# Substitutions in a nanobody against a DUF2218 protein

The nanobody covers a surface made of a short strand, the loops at either end of it, and parts of a neighbouring helix and strand. This surface belongs to a DUF2218 domain-containing protein from Stappiaceae, and the sequence used may be just one domain of it.

Target: MLCETATVPTTSASKYLQQLCKHFAHKVSVQWDAEKGEVDFPYGDCRIDATDTGLTFSCKAEDASNLSQMKEVIEDHLKRFAWREDLKFSWTQMA

Starting nanobody: QVQLQESGGGLVQAGDSLRLSCAASGRTVSKYGMGWFRQAPGKEREFVAGILSDGSITHYADFVKGRFTISRDNVKNTVYLQMNSLKPEDTAVYYCAAASNRFLGTRARYYAYWGQGTQVTVSS

Predicted starting complex, target first:
């Protein structure tokens, strides 16, 4: 399993987390509250945490292609929901 | 353990309203997310509405949005589903369910405790 995490600074973290989870719940299995979300993509698992300072994404996938697809989907949707902000993703490969 | 018992179902005409209740016993459900699911004959059980443990967030399936309202009363250990503007396609057995955690989940697998169900039949 490959694992990457990202941080995204924002003061609207809980709002974006809920928008992402609500959107993805239409397509895949999701559970969430105001501070945490868990999304089961076909290509891997994503855990989302929201704090006062930002979002944290923890993504796990079997290979690099699946991980890249998951990251792209997350970035595309978040940037779309956060059209008022210039959000910055800082991805870090984990063990 | 948690036991859930639904009530308030019945036979109604299209356009009518019904209020379903889900009484919980054995343990308070105030720490759990709660949901309503339904199952029509020959179909899989499908999500209708969900509510967080503290009631602060609700979510509805696209087909019921605007017509149904989920609520909870943690003092009475009870969850409700107010169903307005009922349609024949709403005919199903309605199940109350409690999650294994505080989260709102949109799939049956997220729910650990289930009621026996209450029949809602909507005639045209």
């Amino acid at each position: 399993m490959l694992c990457e995490t990202a941080t995204v600074p924002t003061t609207s973290a809980s709002k974006y987390l809920q928008q992402l989870c609500k959107h993805f719940a239409h397509k895949v299995s999701v559970q969430w509250d105001a501070e945490k979300g868990e999304v089961d993509f076909p290509y891997g698992d994503c855990r989302i945490d929201a704090t006062d300072t930002g979002l944290t994404f923890s993504c796990k996938a079997e290979d690099a292609s699946n991980l890249s697809q998951m990251k792209e989907v997350i970035e595309d949707h978040l940037k779309r929901f956060a059209w008022r902000e210039d959000l910055k993703f800082s991805w870090t490969q984990m063990a | 353990q948690v036991q859930l018992q639904e009530s308030g179902g019945g036979l109604v005409q299209a356009g009518d309203s019904l209020r379903l209740s889900c009484a919980a016993s054995g343990r308070t459900v105030s720490k759990y997310g709660m949901g309503w699911f339904r199952q029509a004959p020959g179909k899989e059980r499908e999500f209708v509405a969900g509510i967080l443990s503290d009631g602060s967030i609700t979510h509805y399936a696209d087909f019921v949005k605007g017509r149904f309202t989920i609520s909870r009363d943690n003092v009475k250990n009870t969850v409700y589903l107010q169903m307005n503007s009922l349609k024949p396609e709403d005919t199903a057995v309605y199940y109350c369910a409690a999650a294994s955690n505080r989260f709102l989940g949109t799939r049956a697998r997220y729910y650990a405790y289930w009621g026996q169900g209450t029949q809602v039949t909507v005639s045209s």

Residues are numbered sequentially along each chain, without an antibody numbering scheme. The binder's CDR3 runs along target S29 to D33, while its CDR2 lies by target W32 to A34. Every structure and binding outcome here is computed, and none has been measured. Each round modifies the best design so far and is compared with it.

1. L52E changes a CDR2 leucine that rests against target D33. The substitution is predicted to be damaging. The model no longer places the binder reliably, probably because the new carboxylate and the target's aspartate repel each other.

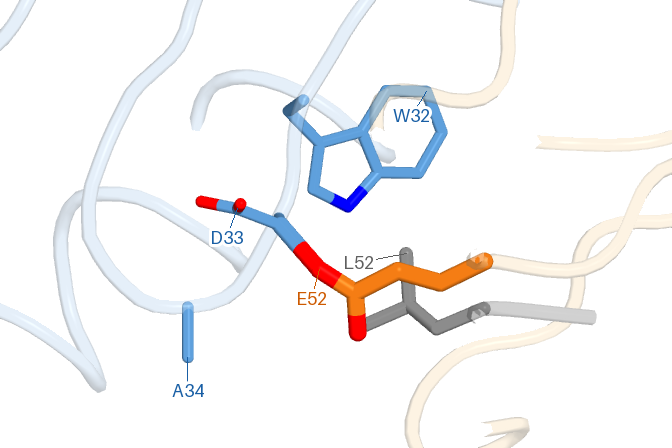
L52E beside target W32, D33 and A34, with the old side chain in gray, the new one in orange and target residues in blue. Only one of the repeated predictions is pictured each time, with dashes for its possible hydrogen bonds; only those that persist from model to model count as bonds in the text.

2. L104Y alters a CDR3 leucine that lies against target W32 and shares a backbone hydrogen bond with it. Predicted affinity is lower, and the binding position becomes uncertain. A rigid aromatic ring may not fit where the leucine does.

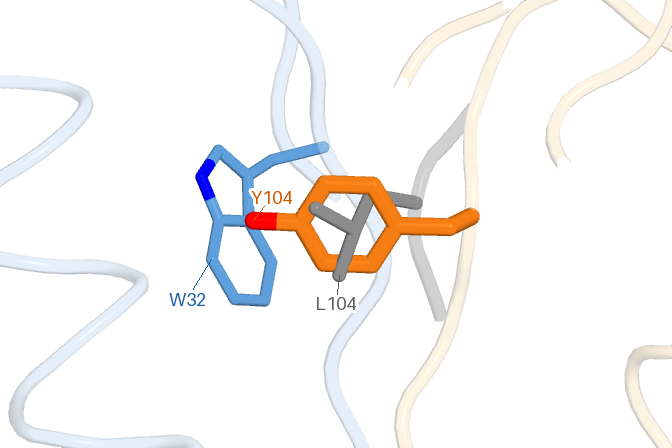
L104Y laid onto the earlier design's pose, with target W32.

3. A108P replaces a CDR3 alanine that has no consistent contact with the target. It is predicted to be tolerated, with little change. Proline makes no lasting contact either, and the loop apparently accepts its restricted backbone. The alanine stays.

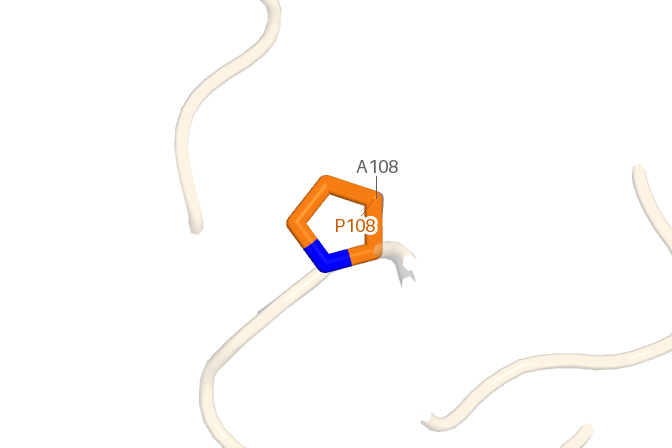
A108P, with no target residue close enough to draw.

4. R109K swaps a CDR3 arginine that forms a salt bridge with target D40 and a hydrogen bond with target S29. Predicted affinity is higher, and K109 is carried forward. Lysine keeps only the salt bridge, while binder H59 gains contact with target A25. The charge seems to matter more than the hydrogen bond, and the slimmer lysine may fit more easily.

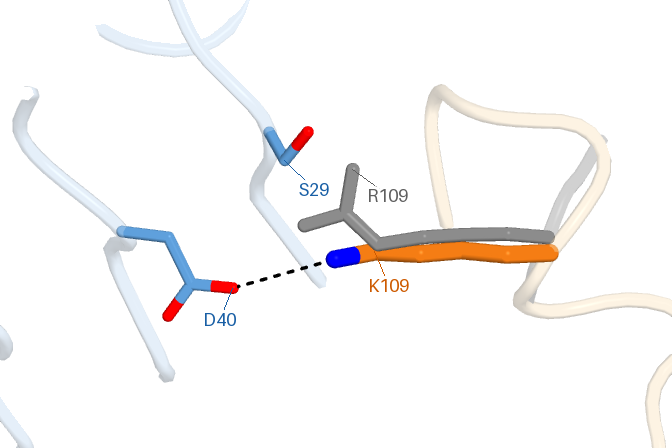
R109K with target S29 and D40.

5. K109G removes that lysine's side chain, the partner of target D40. The change is predicted to be severely damaging, and no dependable complex emerges. Losing the salt bridge is the likely cause, although glycine may also loosen the loop.

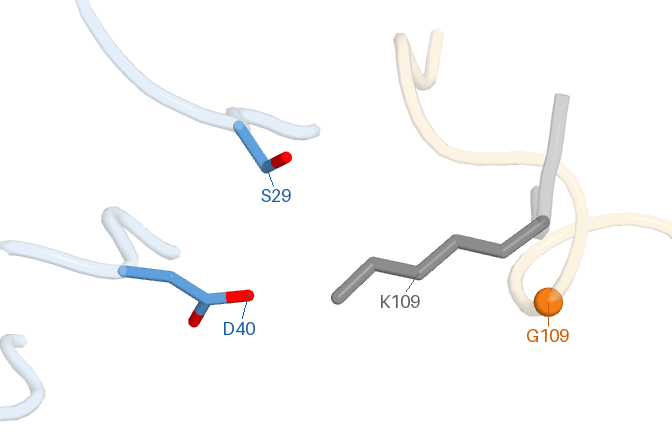
K109G with target S29 and D40.

6. Y110E exchanges a CDR3 tyrosine that lies across target S29, V30 and Q31. Predicted affinity falls, and the binder's placement is unclear. Glutamate lacks the ring's broad face and would bring negative charge near target D40.

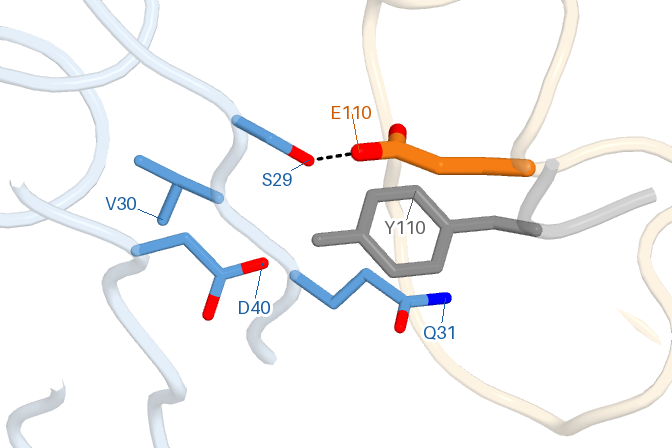
Y110E with target S29, V30, Q31 and D40.

7. L104W returns to the leucine that meets target W32 through both side chain and backbone. This is predicted to be strongly damaging, with no trustworthy arrangement of the chains. Together with tyrosine, it suggests that large rings crowd the site and disturb the backbone pairing.

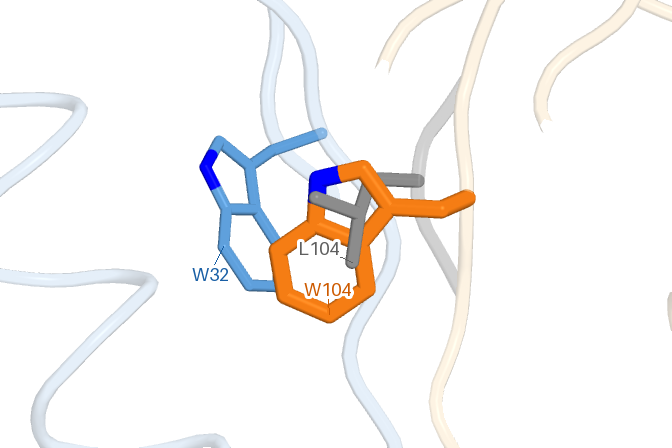
L104W laid onto the earlier design's pose, with target W32.

8. G105I adds a branched side chain to a CDR3 glycine that only grazes target V30 and Q31. Predicted affinity is much lower, and the model cannot settle on a complex. There may be no room for a side chain, or the loop may need a backbone shape that favors glycine.

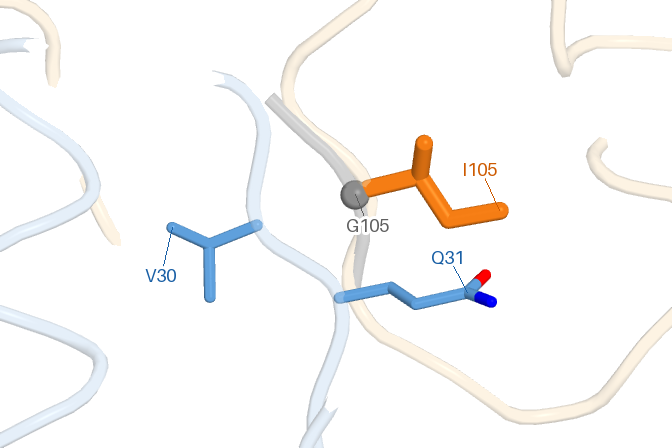
G105I with target V30 and Q31.

9. Y110S puts a small polar residue in place of the tyrosine covering target S29 to Q31. The result is a large drop in predicted affinity and an uncertain binding position. Since serine is uncharged, the missing ring is probably what it and glutamate have in common.

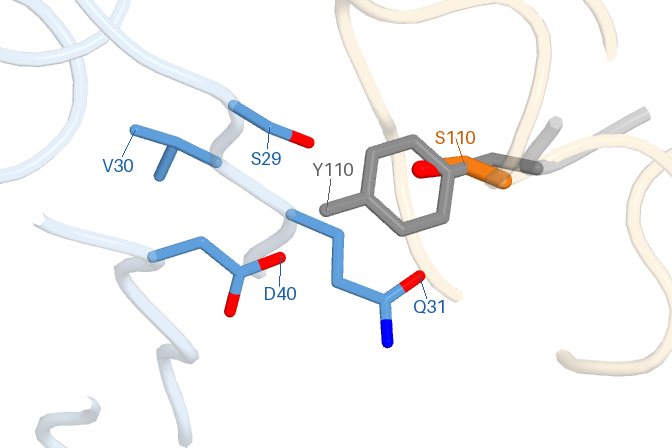
Y110S with target S29, V30, Q31 and D40.

10. R102K changes a CDR3 arginine that leans on target D33 and forms a salt bridge with it. The swap is predicted to be tolerated, leaving the design about level, and R102 stays. Lysine preserves the salt bridge, so either positive side chain appears to serve.

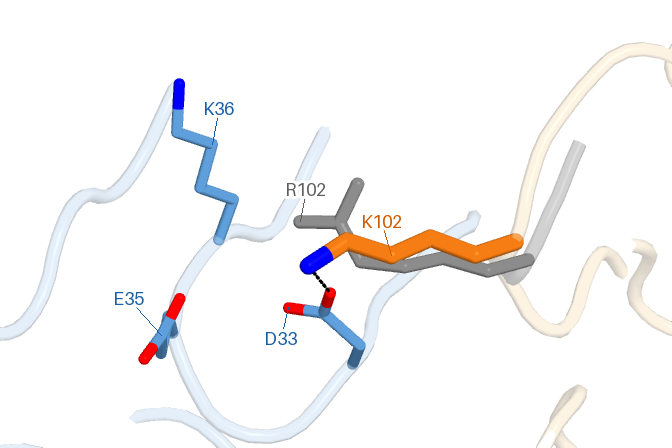
R102K with target D33, E35 and K36.

11. L52A shortens the CDR2 leucine lying against target D33. It is predicted to be highly advantageous, and A52 joins the best design so far. Alanine still touches D33, binder I57 gains contact with target W32 and D33, and binder Y110 gains a hydrogen bond to the target's S29 backbone. Binder H59 loses target A25, and binder R107 loses a hydrogen bond to S29. Removing bulk plausibly lets CDR2 settle closer to the target.

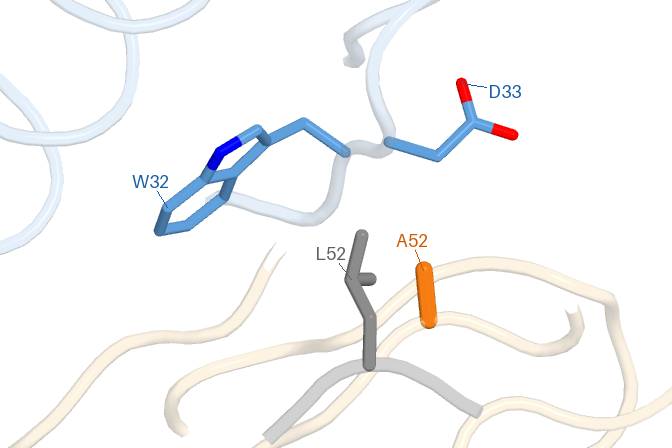
L52A with target W32 and D33.

12. R107Y replaces a CDR3 arginine resting on target S29. Predicted affinity goes down. Tyrosine touches both V28 and S29 on the target, but binder H59 loses contact with target K22. The ring may shift the binder slightly, costing more than its extra contact provides.

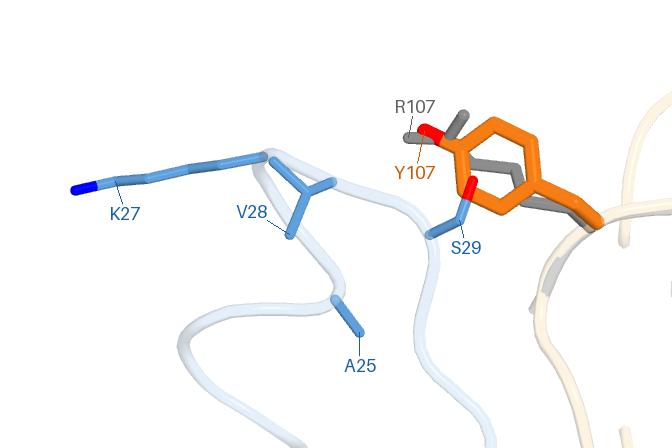
R107Y with target A25, K27, V28 and S29.

13. F103W enlarges a CDR3 phenylalanine that contacts target Q31, W32, D33, K36 and E38. The substitution is predicted to be very damaging. Tryptophan keeps all those contacts and also reaches target R47, so lost contacts do not explain the result. Its bulk may sit poorly among these mostly polar side chains.

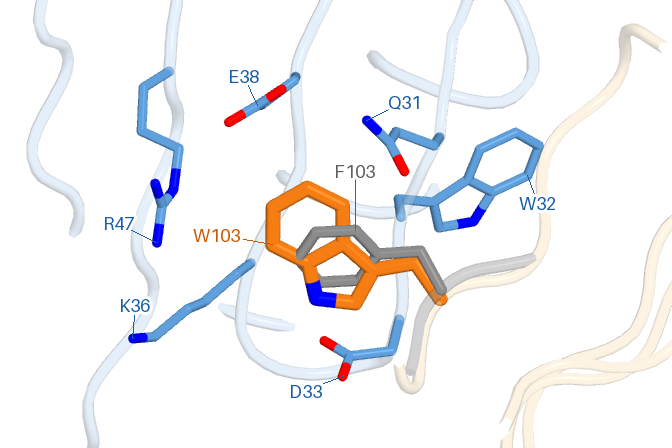
F103W with target Q31, W32, D33, K36, E38 and R47.

14. R102N+T106M changes two CDR3 residues. Here the arginine forms salt bridges with target D33 and E35, close to the like charge of target K36. The threonine touches target A25 and W32 and pairs with the backbone of target V30. Predicted affinity is far lower, and no reliable complex forms in the model. Lost charge, added bulk or both could be responsible.

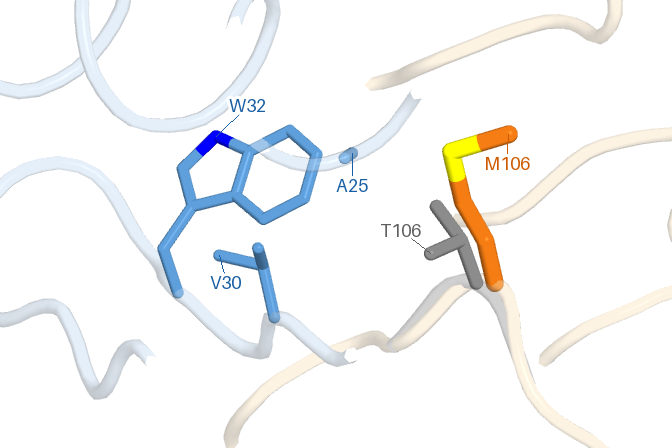
T106M laid onto the earlier design's pose, with target A25, V30 and W32.

15. I57V+R107S trims a CDR2 isoleucine touching target Q18, W32, D33 and A34, along with the CDR3 arginine on target S29. The pair is predicted to be advantageous, and both are kept. Valine retains all but the Q18 contact, while serine only brushes S29. Smaller side chains may ease the fit, but neither substitution can be credited alone.

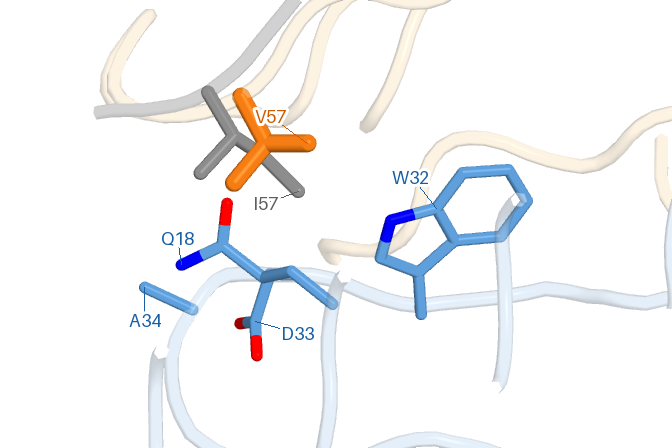
I57V with target Q18, W32, D33 and A34.

16. S107Q lengthens the serine that skims target S29. Predicted affinity is lower. Glutamine rests against S29 and forms a hydrogen bond with it, so the contacts offer no explanation. As with tyrosine, touching more of this target loop brings no predicted benefit.

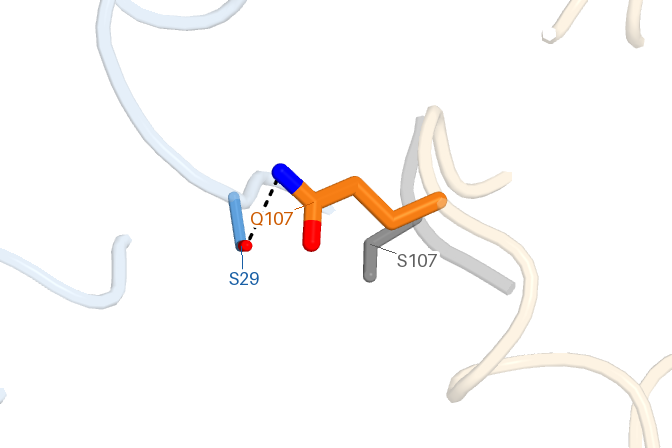
S107Q with target S29.

17. G105E places an acidic side chain on the glycine that passes lightly over target V30 and Q31. It is predicted to be severely damaging, leaving the binder without a well-defined position. A hydrophobic and a charged replacement fare alike, which points to space or backbone shape as the constraint.

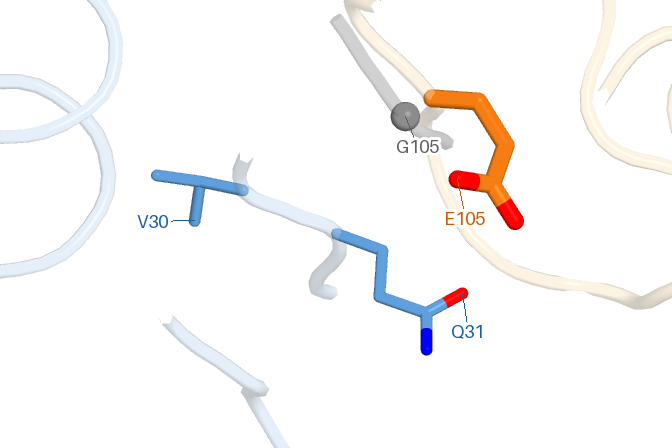
G105E with target V30 and Q31.

18. F103L replaces the phenylalanine, which now contacts target Q31, W32, D33 and K36. Predicted affinity rises, and L103 is carried forward. Leucine keeps the first three contacts and leaves K36, and binder R102 no longer sits near that lysine's like charge. Less crowding would fit the tryptophan result too, and reduced repulsion may also help.

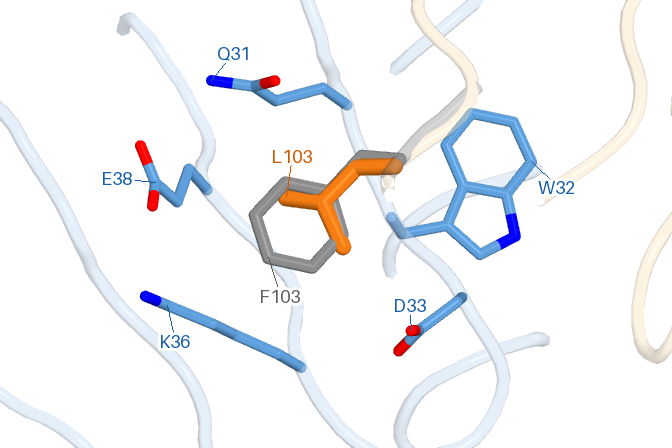
F103L with target Q31, W32, D33, K36 and E38.

19. T106F changes the threonine that touches target W32 and makes two hydrogen bonds to the target's V30 backbone. The substitution is predicted to be strongly damaging. Phenylalanine keeps the backbone-to-backbone bond and touches target A25, but loses the other bond and the W32 contact. Threonine's small size and hydroxyl probably both suit this spot.

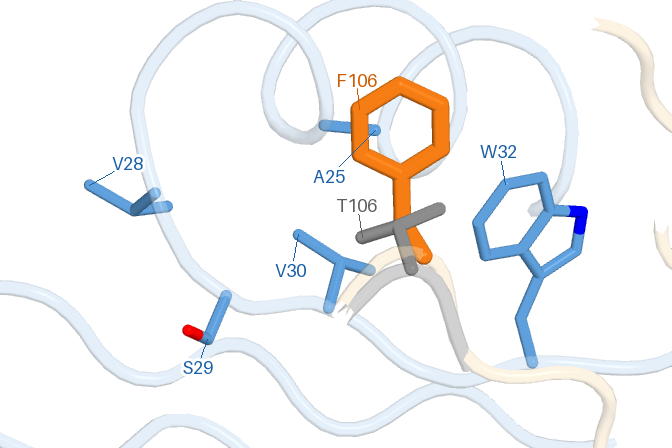
T106F with target A25, V28, S29, V30 and W32.

The best design overall comes from round 18 and carries L52A+I57V+F103L+R107S+R109K. Its predicted affinity is much higher than that of the starting nanobody, and its interface is modelled with confidence.

Final nanobody: QVQLQESGGGLVQAGDSLRLSCAASGRTVSKYGMGWFRQAPGKEREFVAGIASDGSVTHYADFVKGRFTISRDNVKNTVYLQMNSLKPEDTAVYYCAAASNRLLGTSAKYYAYWGQGTQVTVSS

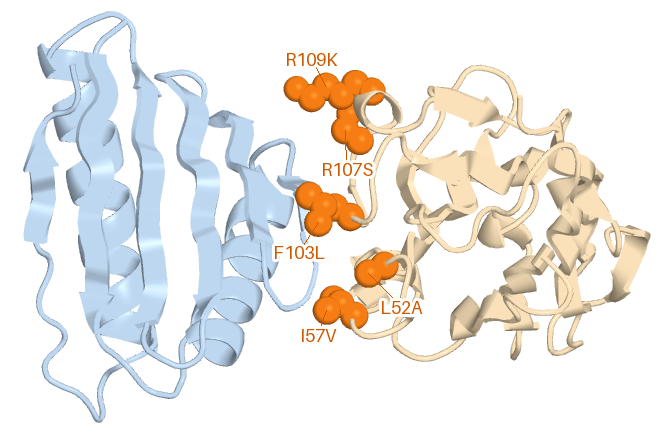
The whole final complex, with the target in pale blue, the binder in pale orange and side chains that differ from the start as orange spheres.

The predictions favor a binder whose CDR3 lies closely along target S29 to D33. Binder L104 and T106 pair with the backbone of target W32 and V30, with glycine between them at 105, and the ring of binder Y110 covers target S29 to Q31. Positive side chains face the target's acids: lysine at binder 109 for D40, and arginine or lysine at binder 102 for D33. Binder H59, D62 and N101 also contact target W32, H26 and Q31, respectively, but are not varied here.

Around this core, the predictions favor modest side chains: alanine at binder 52, leucine at 103, and valine at 57 together with serine at 107. They argue against an acid at binder 52, larger residues at 105, aromatic rings at 104, 106 or 107, tryptophan at 103, and removing the charge at 109 or the ring at 110. On this surface, a close fit appears to matter more than extra contacts from bigger side chains.